Side-chain changes in a minibinder against ribosomal protein bL21

The target is bacterial large ribosomal subunit protein bL21: MYAVIESGGKQHRVVEGETLKLEKIDVPTGGSIEFDRVLLIGGDSVKIGTPLVAGGKVTAEVVAHGRHGKIKIVKFNRRKHYRRETGHRQWYTEVKITGITA

The starting binder is a helical protein of 74 residues: SLERYRRQIREILRQFREGLRAEGASEERIEEVLEKLEKMGEKVDDEELYREFLMEVADEFFDVLEEVRERRNQ

In silico complex, binder last:
Amino acid sequence: MYAVIESGGKQHRVVEGETLKLEKIDVPTGGSIEFDRVLLIGGDSVKIGTPLVAGGKVTAEVVAHGRHGKIKIVKFNRRKHYRRETGHRQWYTEVKITGITA
Amino acid sequence: SLERYRRQIREILRQFREGLRAEGASEERIEEVLEKLEKMGEKVDDEELYREFLMEVADEFFDVLEEVRERRNQ
């Protein structure tokens, strides 16, 4: 069973038992999350929301919090001596999908 | 049965159209994708092809939704 959910202003395809990284959610590691903005649920059939699937819920457990790695860009623009501030990275929350309910 | 697949596919495509309309996709874009999905659906005659069809519907839904939301954020 899979779903498309909306979290952090982005849509995410999720499958039961999958882990994925989302925009930071202020829930401690081991905590439970319920996503009620479900746009599509699929399995033996498909339900598509208009815009949300009525009664759709996706549950998850927080596995970890972390920061995305710095983007490594190979740059040979030696004629410009500007510096980029590349130390600012977004926090993410890694979750494991524990259930999808329609 | 083949008739059951046909009925289920018709309902899925109806929901697909209505769902993307609710998200603000253009009728032209919706019809373009539906034409593709209808052709794929016409070939479905077993459970494996049916599951592949369902996955394609979900993929296309996600792609069109992403396009619509990117346009709004510009």
């Amino acid at each position: 069973m899979y779903a498309v959910i909306e979290s952090g202003g982005k849509q995410h395809r999720v499958v039961e038992g999958e882990t994925l990284k989302l925009e930071k959610i202020d829930v401690p590691t081991g905590g439970s999350i319920e996503f009620d903005r479900v746009l599509l649920i699929g399995g033996d059939s498909v339900k598509i929301g208009t815009p949300l699937v009525a009664g759709g819920k996706v549950t998850a457990e927080v596995v970890a919090h972390g920061r995305h790695g710095k983007i490594k860009i190979v740059k040979f623009n030696r004629r410009k001596h500007y510096r980029r501030e590349t130390g600012h990275r977004q926090w993410y929350t890694e979750v494991k999908i524990t259930g999808i309910t329609a | 049965s083949l008739e059951r697949y046909r009925r289920q596919i018709r309902e899925i495509l109806r929901q697909f159209r209505e769902g993307l309309r609710a998200e603000g996709a253009s009728e032209e874009r919706i019809e373009e994708v539906l034409e593709k999905l209808e052709k794929m659906g016409e070939k479905v005659d077993d459970e494996e092809l049916y599951r592949e069809f369902l996955m394609e519907v979900a993929d296309e839904f996600f792609d069109v939704l992403e396009e619509v939301r990117e346009r709004r954020n510009q």

The site consists of target strands and neighboring loops. Binder helix 1 lies against target Ile48, Thr50 and Pro51. Helix 3 crosses a surface that includes the target's Tyr2, Val4, Leu39, Leu40 and Val46, along with its polar Gln11 and Arg13. All structures and binding outcomes here are computational estimates, and none has been measured. Each mutant is made from, and compared with, the best design so far.

1. The first mutant is Glu18Arg/Arg69Ile. Binder Glu18, in helix 1, grazes target Thr50, while Arg69, in helix 3, forms a salt bridge with target Glu6. The pair is computed to be unfavorable. No reliable binding geometry emerges, but isoleucine cannot form a salt bridge, which may contribute. Both changes are discarded.

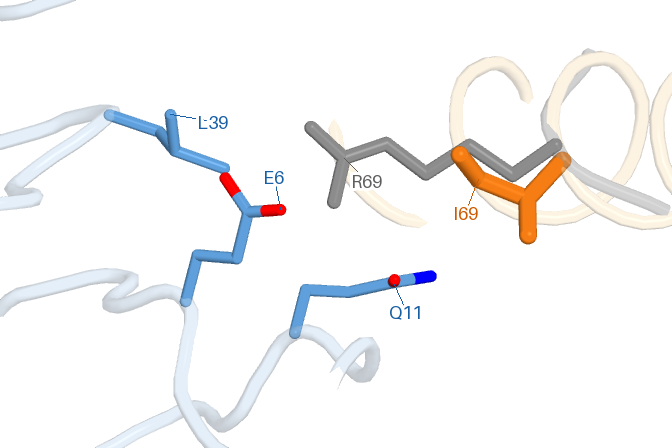
Arg69Ile, laid onto the earlier design's pose near target Glu6, Gln11 and Leu39, with the old side chain gray, the new one orange and target residues blue. Here and below, any dashes link polar atoms that lie close in one sampled model; the discussion ignores those that don't recur across predictions.

2. Asp45Glu/Leu54Asn alters a binder loop residue with no lasting target contact and a helix 3 leucine that rests on target Ser45 and Val46, its backbone hydrogen-bonded to Tyr2. The modelled interaction gets stronger. Asn54 keeps those contacts and adds a hydrogen bond to the backbone of target Asp44. An amide plausibly suits this polar edge, although the two changes are not separated. Both are carried forward.

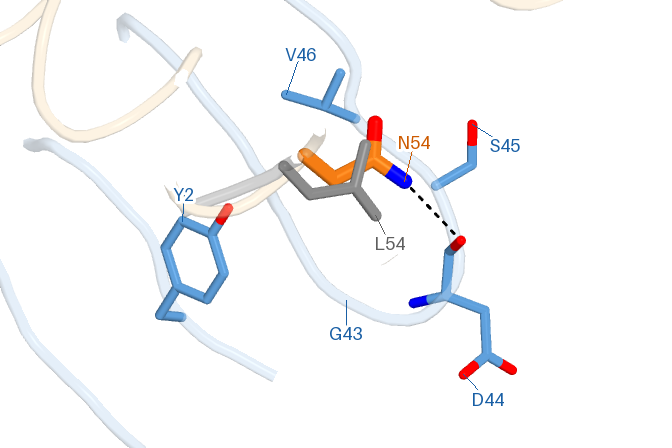
Leu54Asn beside target Tyr2, Asp44, Ser45 and Val46.

3. In helix 3, Met55 brushes target Tyr2, and Ala58 sits against Tyr2 and Leu40. Met55Phe/Ala58Ile is a much poorer predicted binder and is rejected. Phe55 now rests on Tyr2, and Ile58 also reaches target Val46, so lost contact is not the explanation. Enlarging both neighbors together may strain the fit.

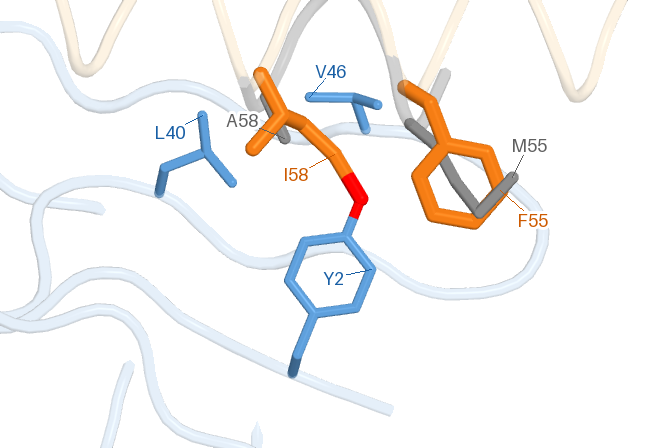
Ala58Ile and Met55Phe with target Tyr2, Leu40 and Val46.

4. Glu18Asp/Glu23Pro/Leu65Val changes residues that, respectively, lie against target Thr50, skim Leu39 and Pro51, and meet Gln11. The combination is predicted to be harmful and is dropped. Val65 still meets Gln11, but Asp18 hardly reaches Thr50 and Pro23 makes no consistent contact. Binder Phe62 loses target Val4, though Asn54 and Met55 gain contacts. Proline, lacking a backbone amide hydrogen, may also disturb helix 1.

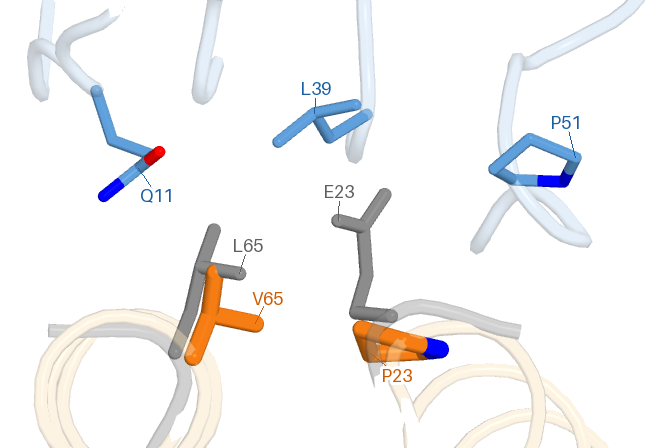
Leu65Val and Glu23Pro with target Gln11, Leu39 and Pro51.

5. Next comes Gln15Met/Glu18Arg/Glu66Gln. Binder Gln15 lies on target Ile48 and hydrogen-bonds to its backbone, Glu18 touches Thr50, and Glu66 is at the fringe of Gln11. The modelled interaction weakens, so the mutant is set aside. Met15 contacts Ile48 and Thr50 but cannot replace the hydrogen bond, a plausible cost. Binder Phe61 and Leu65 also lose target Leu39 and Gln11, respectively.

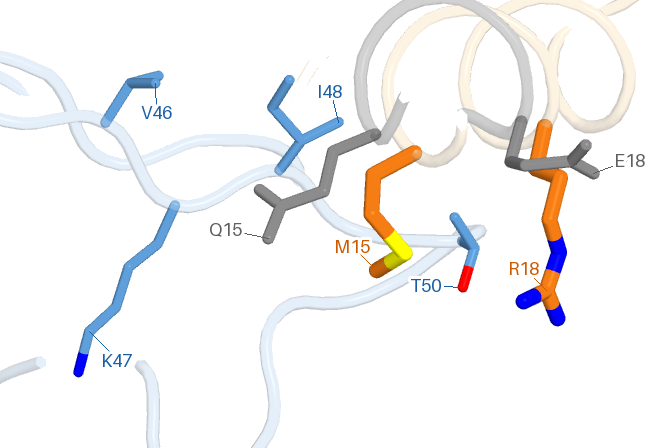
Gln15Met and Glu18Arg near target Val46, Lys47, Ile48 and Thr50.

6. Gly19Arg/Glu66Lys/Arg69His replaces a helix 1 glycine that skims target Ile48, Gly49 and Thr50, the glutamate near Gln11, and the arginine paired with Glu6. The result is computed to be unfavorable and is not kept. Arg19 spreads along the target loop, hydrogen-bonding to the backbone of Gly49 and Pro51, and His69 rests on Gln11. However, the salt bridge and binder Gln15's hydrogen bond disappear, perhaps outweighing these gains.

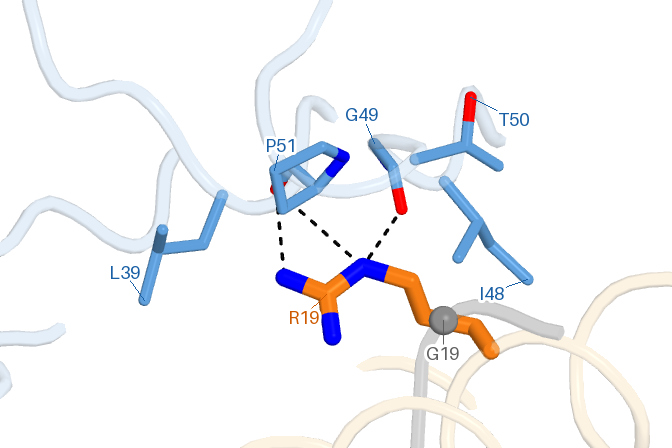
Gly19Arg beside target Ile48, Gly49, Thr50 and Pro51.

7. Binder Gln15 bonds to the backbone of target Ile48, Tyr50 hydrogen-bonds to Ser45, and Phe61 covers Leu39, Leu40 and Ile48. Gln15Glu/Tyr50His/Phe61Met is predicted to be severely damaging and is discarded. The mutant cannot be placed with confidence, leaving the cause uncertain. Charged glutamate lacks glutamine's hydrogen-bond donor, and methionine lacks phenylalanine's broad ring.

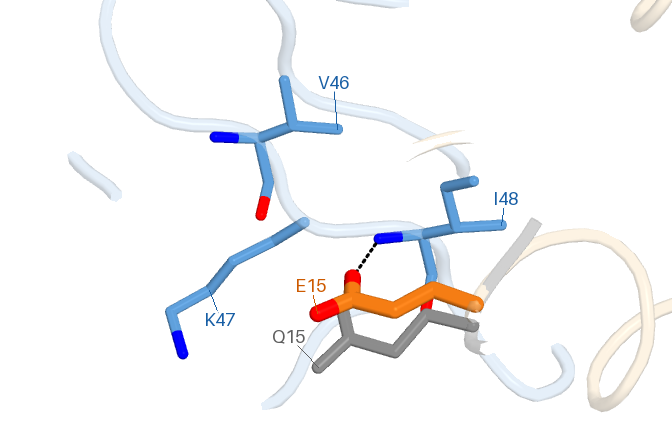
Gln15Glu near target Val46, Lys47 and Ile48.

8. Phe62Leu/Arg69Leu replaces a helix 3 ring spanning target Val4, Gln11, His12 and Arg13, together with the partner of Glu6. This mutant is a poorer predicted binder and goes no further. Leu62 no longer reaches His12, and Leu69 only grazes Gln11. Reduced coverage and the missing charge pair are both reasonable explanations.

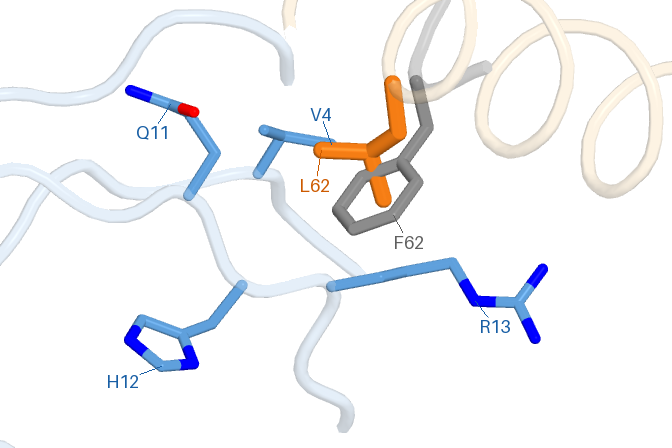
Phe62Leu with target Val4, Gln11, His12 and Arg13.

9. Tyr50Gly/Asp59Tyr/Phe62Tyr involves helix 3's hydrogen bond to target Ser45, its salt bridge with Arg13, and the ring over Val4. The modelled interaction gets much weaker, with no dependable pose, and the mutant is rejected. Glycine cannot supply the side-chain bond and tends to destabilize helices, while tyrosine cannot match aspartate's charge. Any of the changes could be responsible.

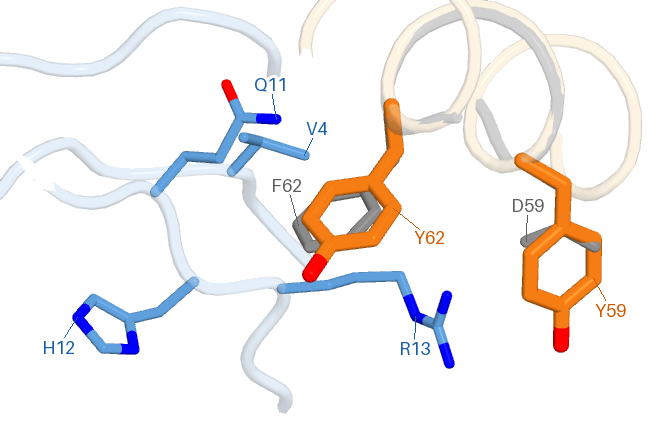
Phe62Tyr and Asp59Tyr near target Val4, Gln11, His12 and Arg13.

10. In Ile12Phe/Glu23Arg/Asn54Ala, the original Ile12 of helix 1 contacts target Val46, Glu23 brushes Leu39 and Pro51, and Asn54 bonds to Tyr2 and Asp44. The set is computed to be strongly unfavorable and is dropped. No trustworthy complex is obtained. A ring at binder position 12 might crowd target Val46, and alanine has no amide to offer the target loop.

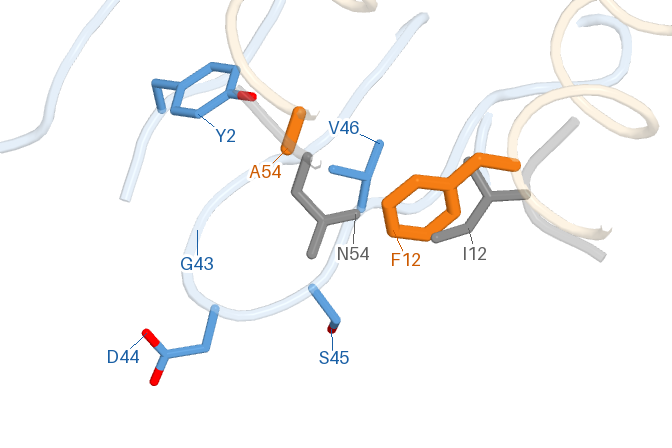
Asn54Ala and Ile12Phe with target Tyr2, Asp44, Ser45 and Val46.

11. Ile12Thr/Leu65Ala shrinks the side chains that rest on target Val46 and Gln11. The pair is predicted to be highly advantageous and is carried forward. Both new residues touch the target only lightly, and binder Phe61 loses target Leu39, but hydrogen bonds appear elsewhere. Binder Glu66 and the backbone of Phe62 bond to target Gln11, and Arg69 bonds to the backbone of Gly9. Less bulk may let helix 3 settle closer, though neither change is tested alone.

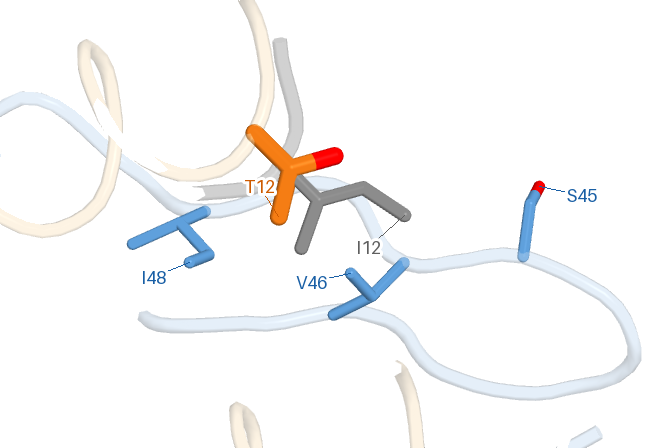
Ile12Thr near target Ser45, Val46 and Ile48.

12. Asp46Ser/Ala58Phe/Asn73Gln changes the alanine facing target Tyr2 and Leu40, plus loop and helix 3 residues that make no regular target contact. The modelled interaction becomes far weaker, and none is retained. Phe58 additionally reaches target Val4 and Arg13, but the hydrogen bonds to Gln11 vanish and binder Asn54 leaves target Ser45. In this sequence, the ring may be accommodated at the expense of neighboring contacts.

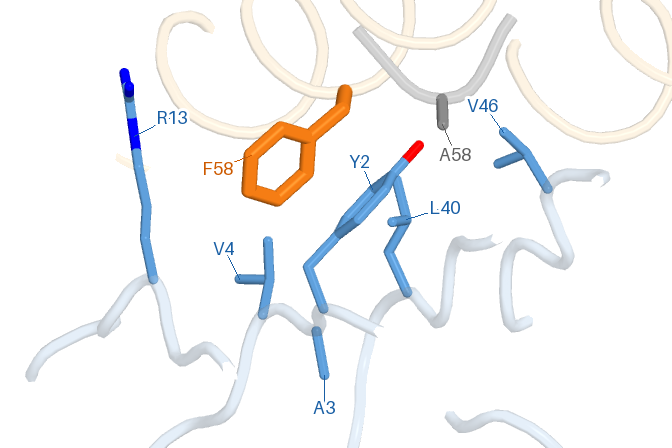
Ala58Phe among target Tyr2, Val4, Arg13 and Leu40.

13. Lys43Arg/Ala58Phe pairs the same replacement over target Tyr2 and Leu40 with a change at a helix 2 lysine that does not engage the target. It is predicted to be very harmful and is discarded. The binding geometry is uncertain. Since lysine to arginine is conservative, suspicion falls on how the ring fits this background.

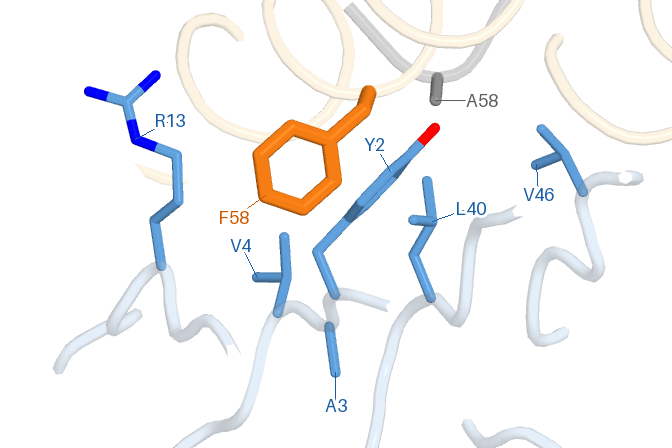
Ala58Phe near target Tyr2, Ala3, Val4, Arg13 and Leu40.

14. Glu32Arg/Glu38Arg/Asp46Ser replaces acidic residues in helix 2 and the following loop, none in sustained contact with the target. The mutant is a poorer predicted binder and is not adopted. The new residues also stay clear, while binder Gln15 and Phe62 gain contact with target Ile48 and His12, respectively. Contacts do not explain the result, but the large shift toward positive charge might.

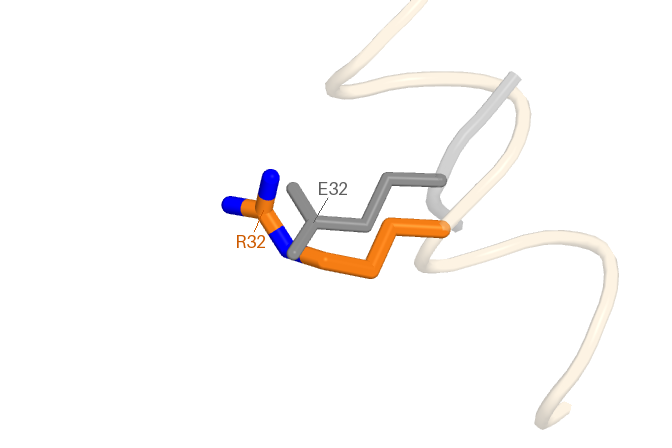
Glu32Arg, with no target residue close enough to draw.

15. Gln8Met/Ala58Phe changes a helix 1 glutamine outside the interface and, again, the alanine against target Tyr2 and Leu40. The combination is computed to be very unfavorable and is rejected. Without a credible pose, poor accommodation of the ring in this sequence remains only a possibility.

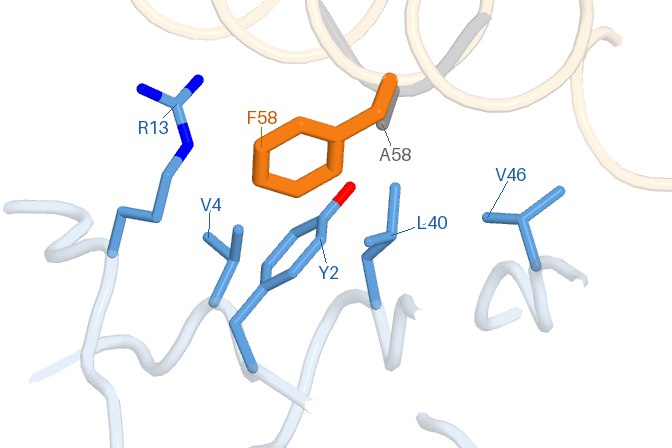
Ala58Phe, laid onto the earlier design's pose near target Tyr2, Val4, Arg13 and Leu40.

16. Phe61Met/Arg69Ser/Asn73Phe alters helix 3. Phe61 lies on target Leu40 and Ile48, Arg69 engages Glu6, Gly9 and Gln11, and Asn73 has no regular partner. These changes are predicted to be severely damaging and are dropped. The model finds no convincing placement. Losing the ring, arginine's charge and reach, or both, could account for this.

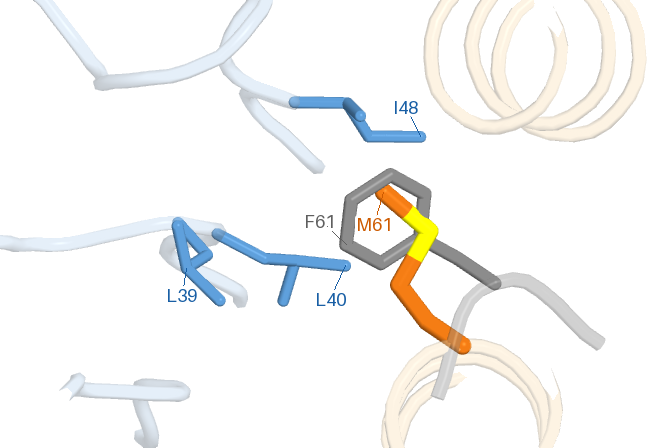
Phe61Met with target Leu39, Leu40 and Ile48.

17. In Glu23Leu/Glu52Asp/Ala58Phe, the original Glu23 grazes target Leu39, Glu52 in helix 3 has no consistent contact, and Ala58 meets Tyr2 and Leu40. The modelled interaction gets stronger, and all are kept. Leu23 rests on target Leu39 and Pro51, while Phe58 covers Tyr2, Ala3, Val4, Arg13 and Leu40. Binder Phe61 gains target Val4, although Asn54 gives up Asp44 and Ser45. Because every earlier mutant containing Phe58 fared much worse, its value seems to depend on its companions. Leucine's nonpolar contact may support a pose that fits the ring, but Asp52 could also contribute.

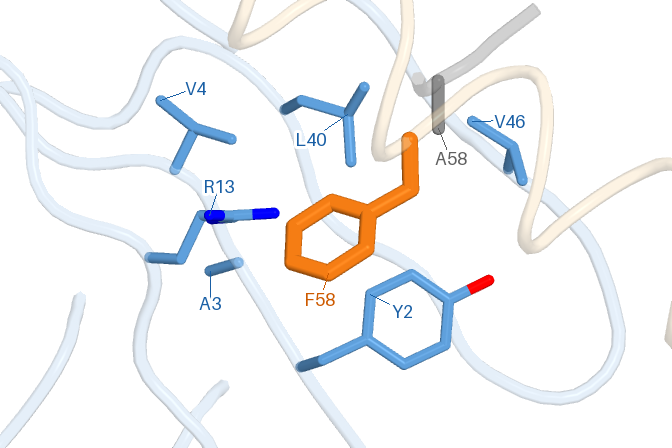
Ala58Phe with target Tyr2, Ala3, Val4, Arg13 and Leu40.

The best design overall is mutant 17, which carries Ile12Thr/Glu23Leu/Asp45Glu/Glu52Asp/Leu54Asn/Ala58Phe/Leu65Ala. It is a far better predicted binder than the start, with a confidently modelled interface.

Its sequence is: SLERYRRQIRETLRQFREGLRALGASEERIEEVLEKLEKMGEKVEDEELYRDFNMEVFDEFFDVAEEVRERRNQ

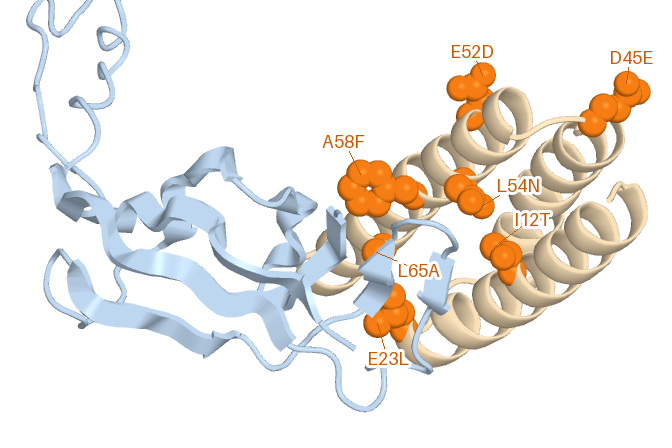
The final complex, with the target pale blue, the binder pale orange and side chains that differ from the start as orange spheres.

For this target, the predictions favor a hydrophobic center with polar partners around it. Binder Phe58, Phe61 and Phe62 cover the strand surface around target Tyr2, Val4 and Leu40, with Met55 beside Tyr2. From helix 1, Phe16, Ala22 and Leu23 supply nonpolar contact with target Ile48, Thr50, Pro51 and Leu39. Binder Gln15 offers an amide to the backbone of target Ile48, and Asp59 a negative charge to Arg13. Small side chains at binder positions 12 and 65 are favored together, as is asparagine at 54, though its added hydrogen bond does not persist. Arginine is preferred at 69, where it finally lies against target Lys10.

The predictions argue against proline in helix 1, replacing the binder's outlying acids with arginine and serine, and giving up Gln15, Phe61, Phe62 or Arg69, although all these were tested alongside other changes. They also discourage adding bulk merely to gain contact: a large residue at binder position 58 is favored only in the mutant that also carries Leu23 and Asp52.